Substitutions in a minibinder against a RelE/ParE family toxin

The target is a bacterial type II toxin-antitoxin system RelE/ParE family toxin.

Target sequence: MSFKVRFSKPFKRSLRHLVQKYRQVQSDLESAIEVLLFYPDLGKVIPNTSGVRKLRVASSNMAKGKRGGFRLLYLVDKEKCCIALLFVYAKSEKKDISRKELESIIEEALRE

Starting binder sequence: ETKEEMLEVLKEFVEENGVKSKKSKRMAIMMIINFAKDNGIKDIDEAKEVLREFADGLGVDYDDFLEEFIEVFKFQMED

Folding the sequences together gives this model.
Amino acid sequence: MSFKVRFSKPFKRSLRHLVQKYRQVQSDLESAIEVLLFYPDLGKVIPNTSGVRKLRVASSNMAKGKRGGFRLLYLVDKEKCCIALLFVYAKSEKKDISRKELESIIEEALRE
Amino acid sequence: ETKEEMLEVLKEFVEENGVKSKKSKRMAIMMIINFAKDNGIKDIDEAKEVLREFADGLGVDYDDFLEEFIEVFKFQMED
Repeated sequence: MSFKVRFSKPFKRSLRHLVQKYRQVQSDLESAIEVLLFYPDLGKVIPNTSGVRKLRVASSNMAKGKRGGFRLLYLVDKEKCCIALLFVYAKSEKKDISRKELESIIEEALRE
Repeated sequence: ETKEEMLEVLKEFVEENGVKSKKSKRMAIMMIINFAKDNGIKDIDEAKEVLREFADGLGVDYDDFLEEFIEVFKFQMED
């Protein structure tokens, strides 16, 4: 049984923002996405979000001793074997995602 | 997931992807660290024991994974 990936509009928008600052972000995310296709439950469920998961992704662009990397938000639909990528951000730019931001992202992603 | 269930996931992963490339090694390490986190393991020495158990079960060399495992574990345990 194999999963497929869906790139939501808010994910594409957030990725375009990061590509401008982090030239290798697509390569860094590709590795993480490959793990998710094999093991969708890797990220931790964010409480009270109807199953949105957060995965920490190491950044190739960050210097030694710097913390952060990226955070990838996604949903798993096991019945349809689909992983919907919702949003990605750099920890150095955003400490966390607010509930209102997340609800807006989910609503936009599900409208597609 | 129980330890036995995770070992079966890792065996399937190794059969499909191998574990000798840097990419496949990192992917396996991420899955092992996720197991440790789900079981409340925050101590690096306890996490190393989890790595040893899975390496033994997979028939792979613990020492080949240790340096990268420590690096990734510390990153994954950040706030």

Nothing here is measured in a lab: every structure and every effect on binding is a computer prediction.

Trial 1. True or false: N34M with K37P makes the starting design a weaker binder.

Prediction: True, it becomes weaker. Both positions lie in the binder's second helix, which proline could disrupt. Neither design settles into a reliable pose, however, so contacts cannot explain the drop or separate the two substitutions. The starting design remains the current lead.

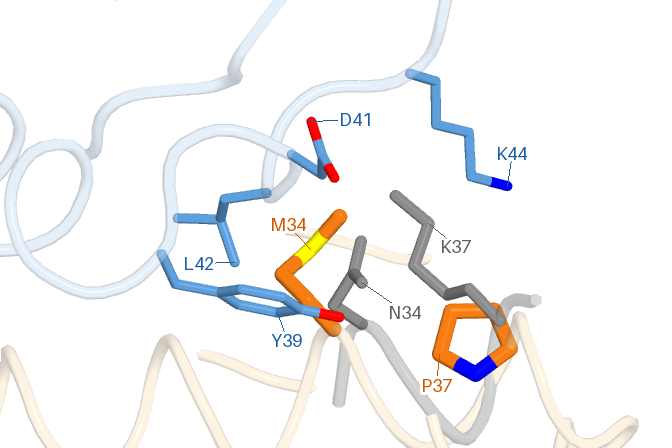
N34M and K37P with target Tyr39, Asp41, Leu42 and Lys44, showing old side chains in gray, new ones in orange and target residues in blue. Here and below, any dashes link polar atoms that lie close in one sampled model; the description keeps to bonds found in a majority of the models.

Trial 2. Does E12M make the binder–target association less stable?

Prediction: No, stability is about the same. An acid in the binder's first helix becomes hydrophobic, but the placement on the target is uncertain both before and after. The substitution is not kept.

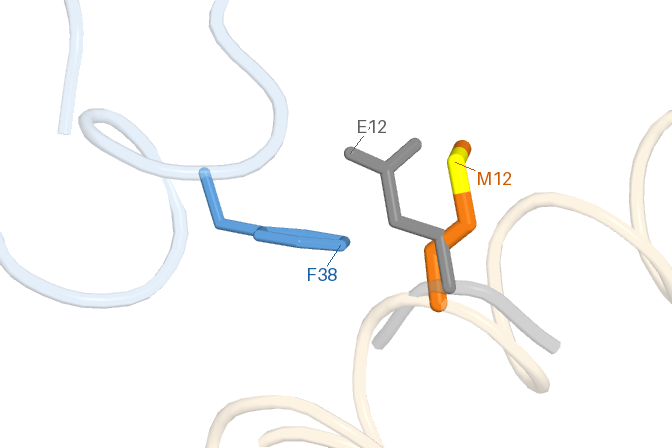
E12M with target Phe38.

Trial 3. Is the E78F variant worth pursuing for binding?

Prediction: Yes, it binds far better, and a well-defined complex appears. In the binder's C-terminal loop, Phe78 rests against target Arg67, Gly68 and Lys91, while its backbone hydrogen-bonds to target Arg71. The ring probably suits the exposed backbone at glycine and the long hydrocarbon stems of arginine and lysine. This variant becomes the current lead.

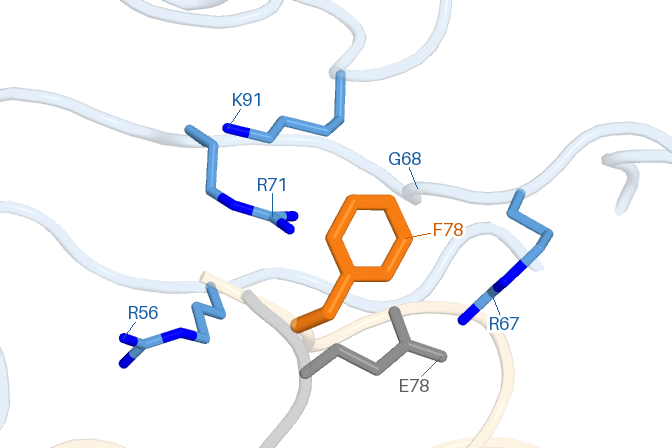
E78F with target Arg56, Arg67, Gly68, Arg71 and Lys91.

Trial 4. M30L: good idea or bad idea for binding?

Prediction: Bad idea; binding drops sharply. Met30, in the binder's second helix, lies against target Ala32 and Val35, and with leucine there is no dependable pose. Both are hydrophobic, so this patch may need methionine's flexible, unbranched shape. Met30 stays.

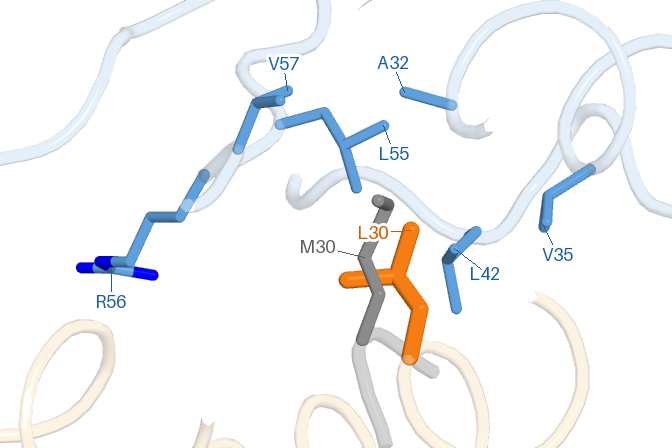
M30L with target Ala32, Val35, Leu42, Leu55, Arg56 and Val57.

Trial 5. What does N34A with F75L do to the binder's affinity for the target?

Prediction: Lowers it greatly, leaving the pose uncertain. In the current lead, binder Asn34 touches target Leu42, Leu55 and Arg56 and hydrogen-bonds to the Arg56 backbone, a bond alanine's side chain cannot make. Phe75, in the binder's fourth helix, leans on target Arg67 and forms a backbone-to-backbone hydrogen bond with target Gly68. Either substitution could be responsible, and neither is kept.

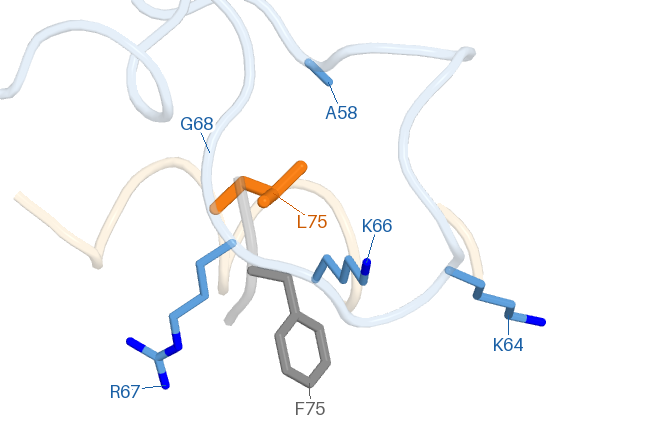
F75L with target Ala58, Lys64, Lys66, Arg67 and Gly68.

Trial 6. True or false: R26L makes the design a weaker binder.

Prediction: True, it becomes much weaker and has no clear pose. Arg26, in the binder's second helix, only grazes target Asp28, Ala58, Ser59 and Ser60, too lightly to explain such a loss. Its charge may suit these mostly polar surroundings better than leucine does. Arg26 stays.

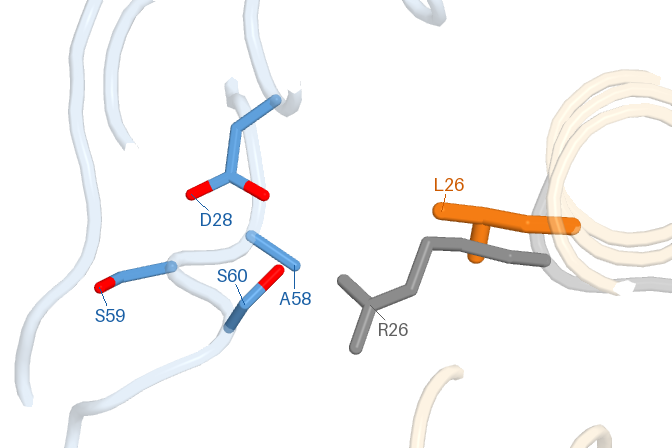
R26L with target Asp28, Ala58, Ser59 and Ser60.

Trial 7. Does N17E make the association less stable?

Prediction: No, association becomes more stable. Position 17, in the binder's first helix, has no consistent target contact with either side chain, so the effect seems indirect. Elsewhere, binder Glu67 gains a salt bridge with target Lys64, and binder Asp38 and Glu71 gain hydrogen bonds to the backbones of target Lys44 and Gly65, respectively. Binder Met30 loses contact with target Val35, as does binder Phe78 with target Gly68. N17E joins E78F in the current lead.

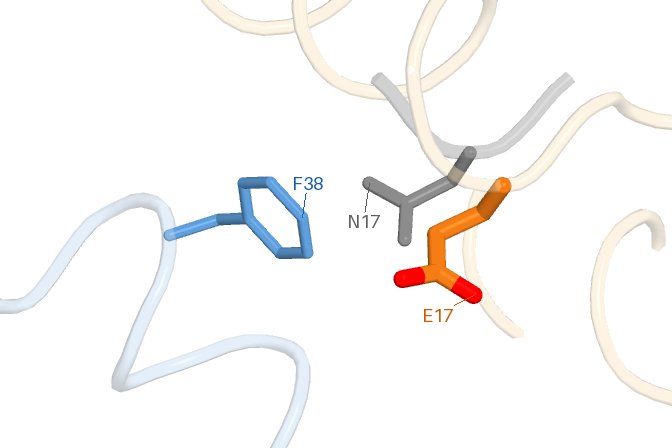
N17E with target Phe38.

Trial 8. Is the V9D variant worth pursuing for binding?

Prediction: No, it binds far worse. Val9, in the binder's first helix, sits against target Tyr39, whereas the aspartate variant has no reliable placement. Covering a charge with an aromatic ring is probably costly, and aspartate is also a poor helix former. Val9 stays.

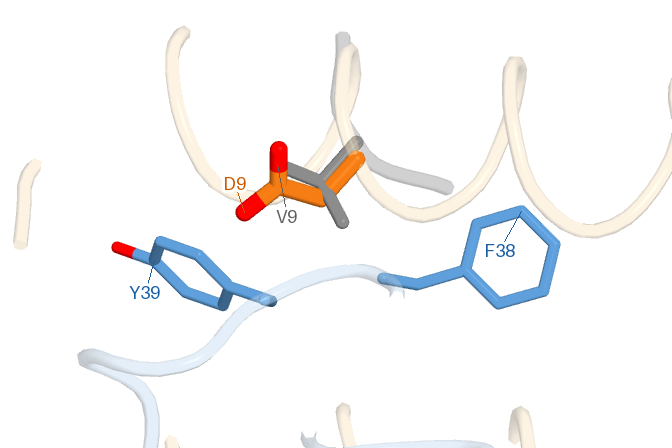
V9D laid onto the earlier design's pose, with target Phe38 and Tyr39.

Trial 9. Q76L: good idea or bad idea for binding?

Prediction: Bad idea; binding falls steeply and the pose becomes uncertain. Gln76, in the binder's fourth helix, nestles against target Ser59, Gly68 and Gly69. Its side chain hydrogen-bonds to the Ser59 backbone, and its own backbone bonds to target Arg71. Leucine is similar in size but has no amide, which suggests that this loop needs a polar partner. Gln76 stays.

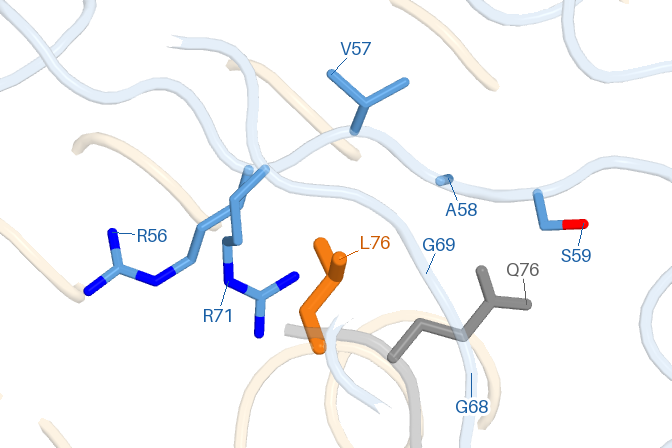
Q76L laid onto the earlier design's pose, with target Arg56, Ala58, Ser59, Gly68, Gly69 and Arg71.

Trial 10. What does K11R with F75E do to affinity?

Prediction: Lowers it greatly, and no clear pose remains. Lys11, in the binder's first helix, has no lasting target contact, and arginine preserves its charge. Binder Phe75 lies on target Gly65 and pairs backbones with target Gly68. Losing the ring is the likelier cause, though this trial cannot isolate it. Neither substitution is kept.

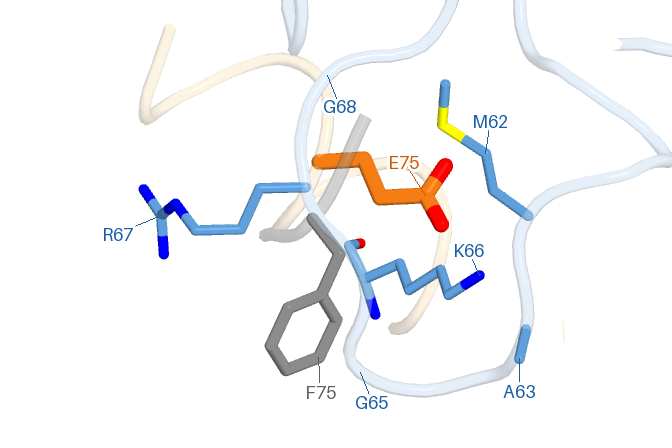
F75E with target Met62, Ala63, Gly65, Lys66, Arg67 and Gly68.

Trial 11. True or false: F75Q makes the design a weaker binder.

Prediction: True, it becomes much weaker. Replacing binder Phe75 alone, even with an uncharged residue, is enough to leave the pose undefined. Glutamine could in principle keep the backbone bond to target Gly68, so the missing piece is probably the flat ring against target Gly65. Phe75 stays.

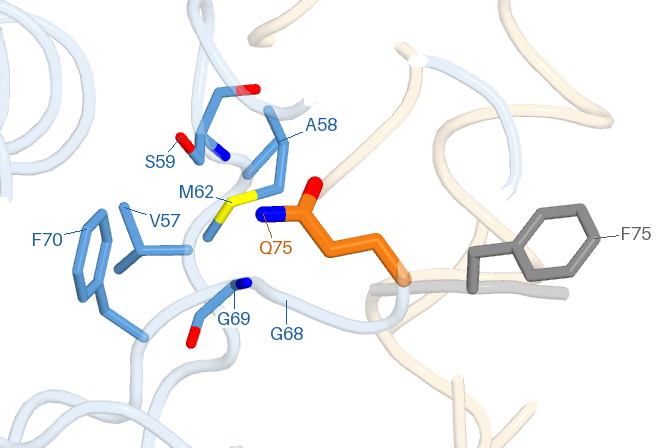
F75Q laid onto the earlier design's pose, with target Ala58, Ser59, Met62, Gly68 and Gly69.

Trial 12. Does K23R with V72M make the association less stable?

Prediction: No, association becomes more stable. In the binder's second helix, Arg23 keeps lysine's salt bridge with target Glu34 and adds packing and a hydrogen bond with target Ser31, plausibly because its broad guanidinium group can serve both. In the fourth helix, Met72 touches target Ala58 as valine did.

Other contacts shift too. Binder Met30 reaches target Val57, while binder Met77 leaves it. Binder Phe75 now touches target Lys66, and binder Gln76 bonds to that residue's backbone, giving up its packing on target Ser59 and its backbone bond to target Arg71. The credit cannot be divided, and both substitutions enter the current lead.

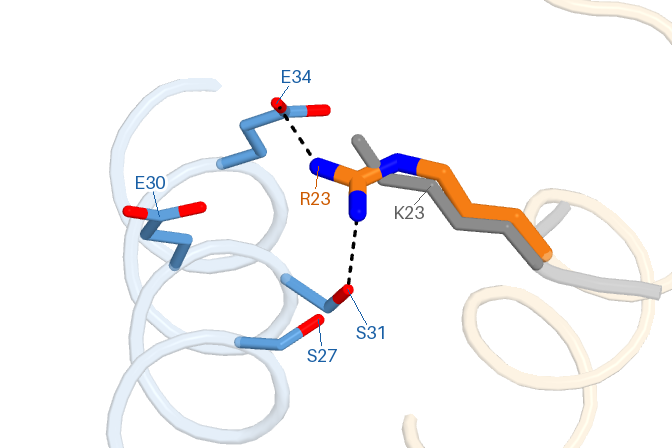
K23R with target Ser27, Glu30, Ser31 and Glu34.

Trial 13. Is Q76L, made in this new lead, worth pursuing for binding?

Prediction: No, it binds far worse. Binder Leu76 touches target Arg56 and Ala58 but lacks glutamine's contact with target Gly68 and hydrogen bond to the target Lys66 backbone. Binder Met72 and Phe75 pick up target Met62, while binder Glu16, Arg23 and Met30 each lose a packing contact. As before, hydrophobic contact seems unable to replace the amide's bond to the loop. Gln76 stays.

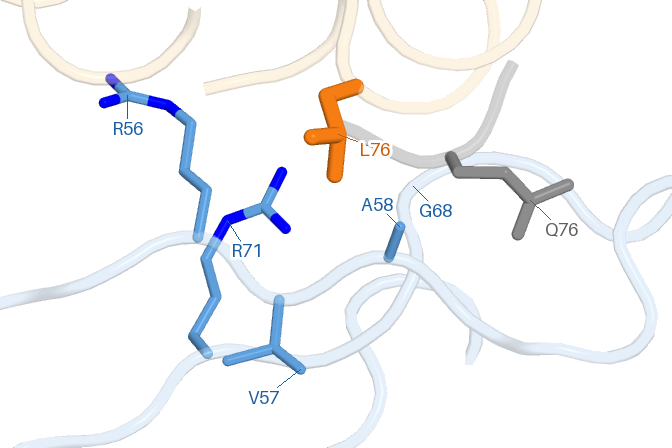
Q76L with the old binder laid onto the new pose, showing target Arg56, Val57, Ala58, Gly68 and Arg71.

Trial 14. E5F with F13Y: good idea or bad idea for binding?

Prediction: Bad idea; binding drops sharply, with no dependable pose. In the binder's first helix, Glu5 hydrogen-bonds to target Tyr39 and Phe13 presses against target Phe38. Phenylalanine at position 5 cannot make that bond, and tyrosine at 13 adds a hydroxyl to a hydrophobic contact. Either could account for the loss, and neither is kept.

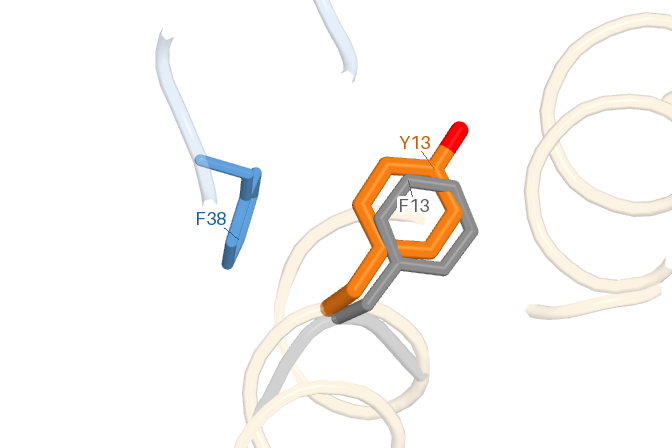
F13Y laid onto the earlier design's pose, with target Phe38.

Trial 15. What does E12M do to the affinity of the current lead?

Prediction: Lowers it greatly. Binder Glu12 lies against target Phe38, and with methionine the pose becomes uncertain. The contacts do not say why, since methionine often suits aromatic neighbors. The same substitution was neutral in the starting design, perhaps because there was no defined interface to lose. Glu12 stays.

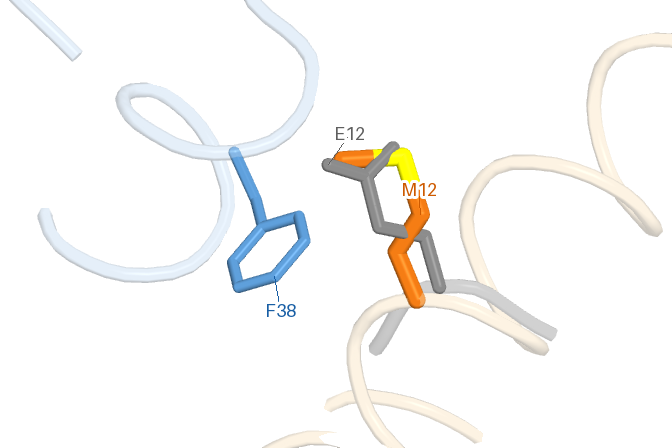
E12M laid onto the earlier design's pose, with target Phe38.

Trial 16. True or false: F75E alone makes the current lead a weaker binder.

Prediction: True, it becomes weaker. Binder Phe75 covers target Gly65, Lys66 and Arg67. Glu75 keeps the backbone bond with target Gly68 but packs instead against target Ala58, Ser59, Gly68 and Gly69, hydrogen-bonding to the Ser59 backbone. Binder Gln76 and Asp79 gain bonds to target Arg71, while binder Glu16, Met30 and Asp38 each lose an interaction. The new polar bonds apparently do not make up for the ring and these other losses. Phe75 stays.

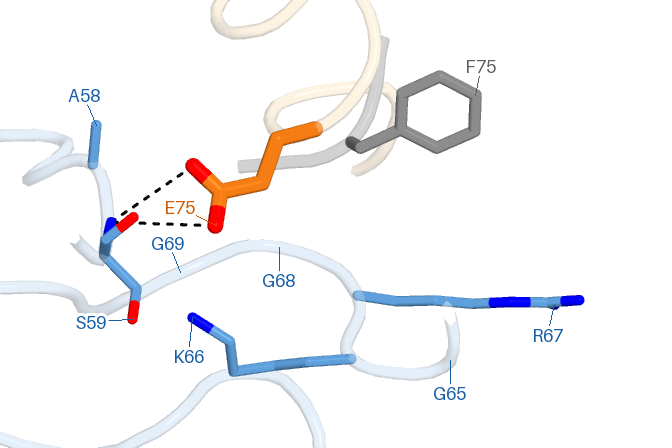
F75E with target Ala58, Ser59, Gly65, Lys66, Arg67, Gly68 and Gly69.

Trial 17. Does E16K make the association less stable?

Prediction: Yes, association becomes less stable. Glu16, in the binder's first helix, rests on target Phe38, which lysine only brushes. Binder Arg23, Phe75 and Phe78 also lose packing on target Ser31, Lys66 and Gly68, respectively. Extra positive charge may be unwelcome against a target rich in lysine and arginine. Glu16 stays.

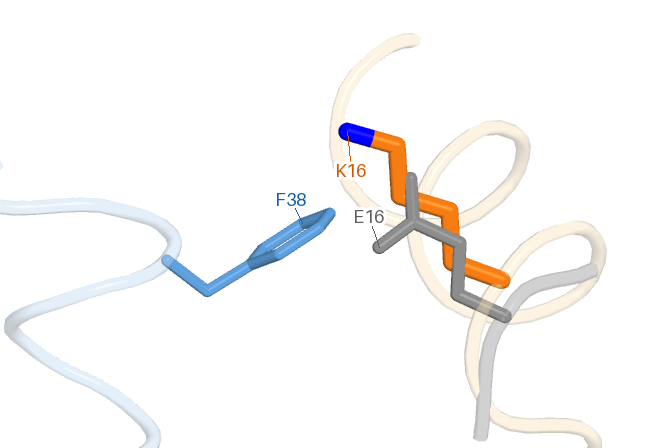
E16K with target Phe38.

The best design overall comes from trial 12 and carries N17E, K23R, V72M and E78F. It has a confidently modelled interface and is predicted to bind far better than the starting design.

Final binder sequence: ETKEEMLEVLKEFVEEEGVKSKRSKRMAIMMIINFAKDNGIKDIDEAKEVLREFADGLGVDYDDFLEEFIEMFKFQMFD

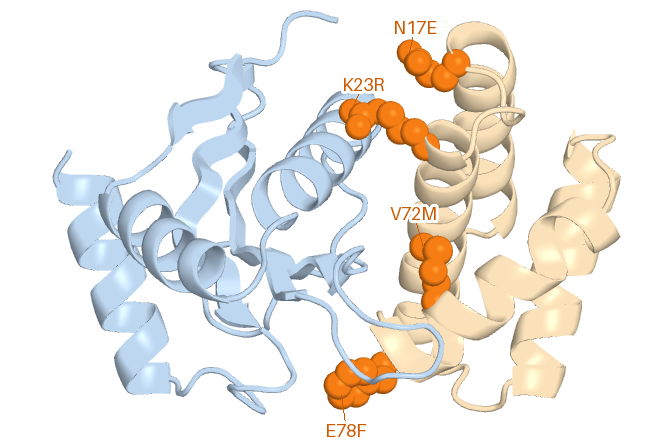
The whole final complex, with the target in pale blue, the binder in pale orange and side chains that differ from the start as orange spheres.

What does this target want from a binder?

Along the target loop from Lys64 to Gly68, the predictions favor aromatic rings at binder positions 75 and 78, with a hydrogen-bonding glutamine at 76. Phe78 brings the one large gain. Around target Phe38 and Tyr39, they favor hydrophobic Val9 and Glu12 and Glu16 on the binder's first helix. In its second helix, they favor flexible Met30 against target Ala32, Val35 and Val57, and Arg26 despite its light contact.

Support for binder Glu5, Phe13, Arg23, Asn34 and Met72 is less direct, since each is tested only in paired substitutions. Acids also suit the modelled complex: binder Asp38 and Asp79 form salt bridges with target Arg56, binder Glu67 does so with target Lys64, and binder Glu17 helps without a steady contact.

The predictions argue against aspartate at binder position 9, lysine at 16, and glutamine or glutamate at 75. They also disfavor methionine at 12 and leucine at 26, 30 or 76, so a hydrophobic replacement is no guarantee of a better fit.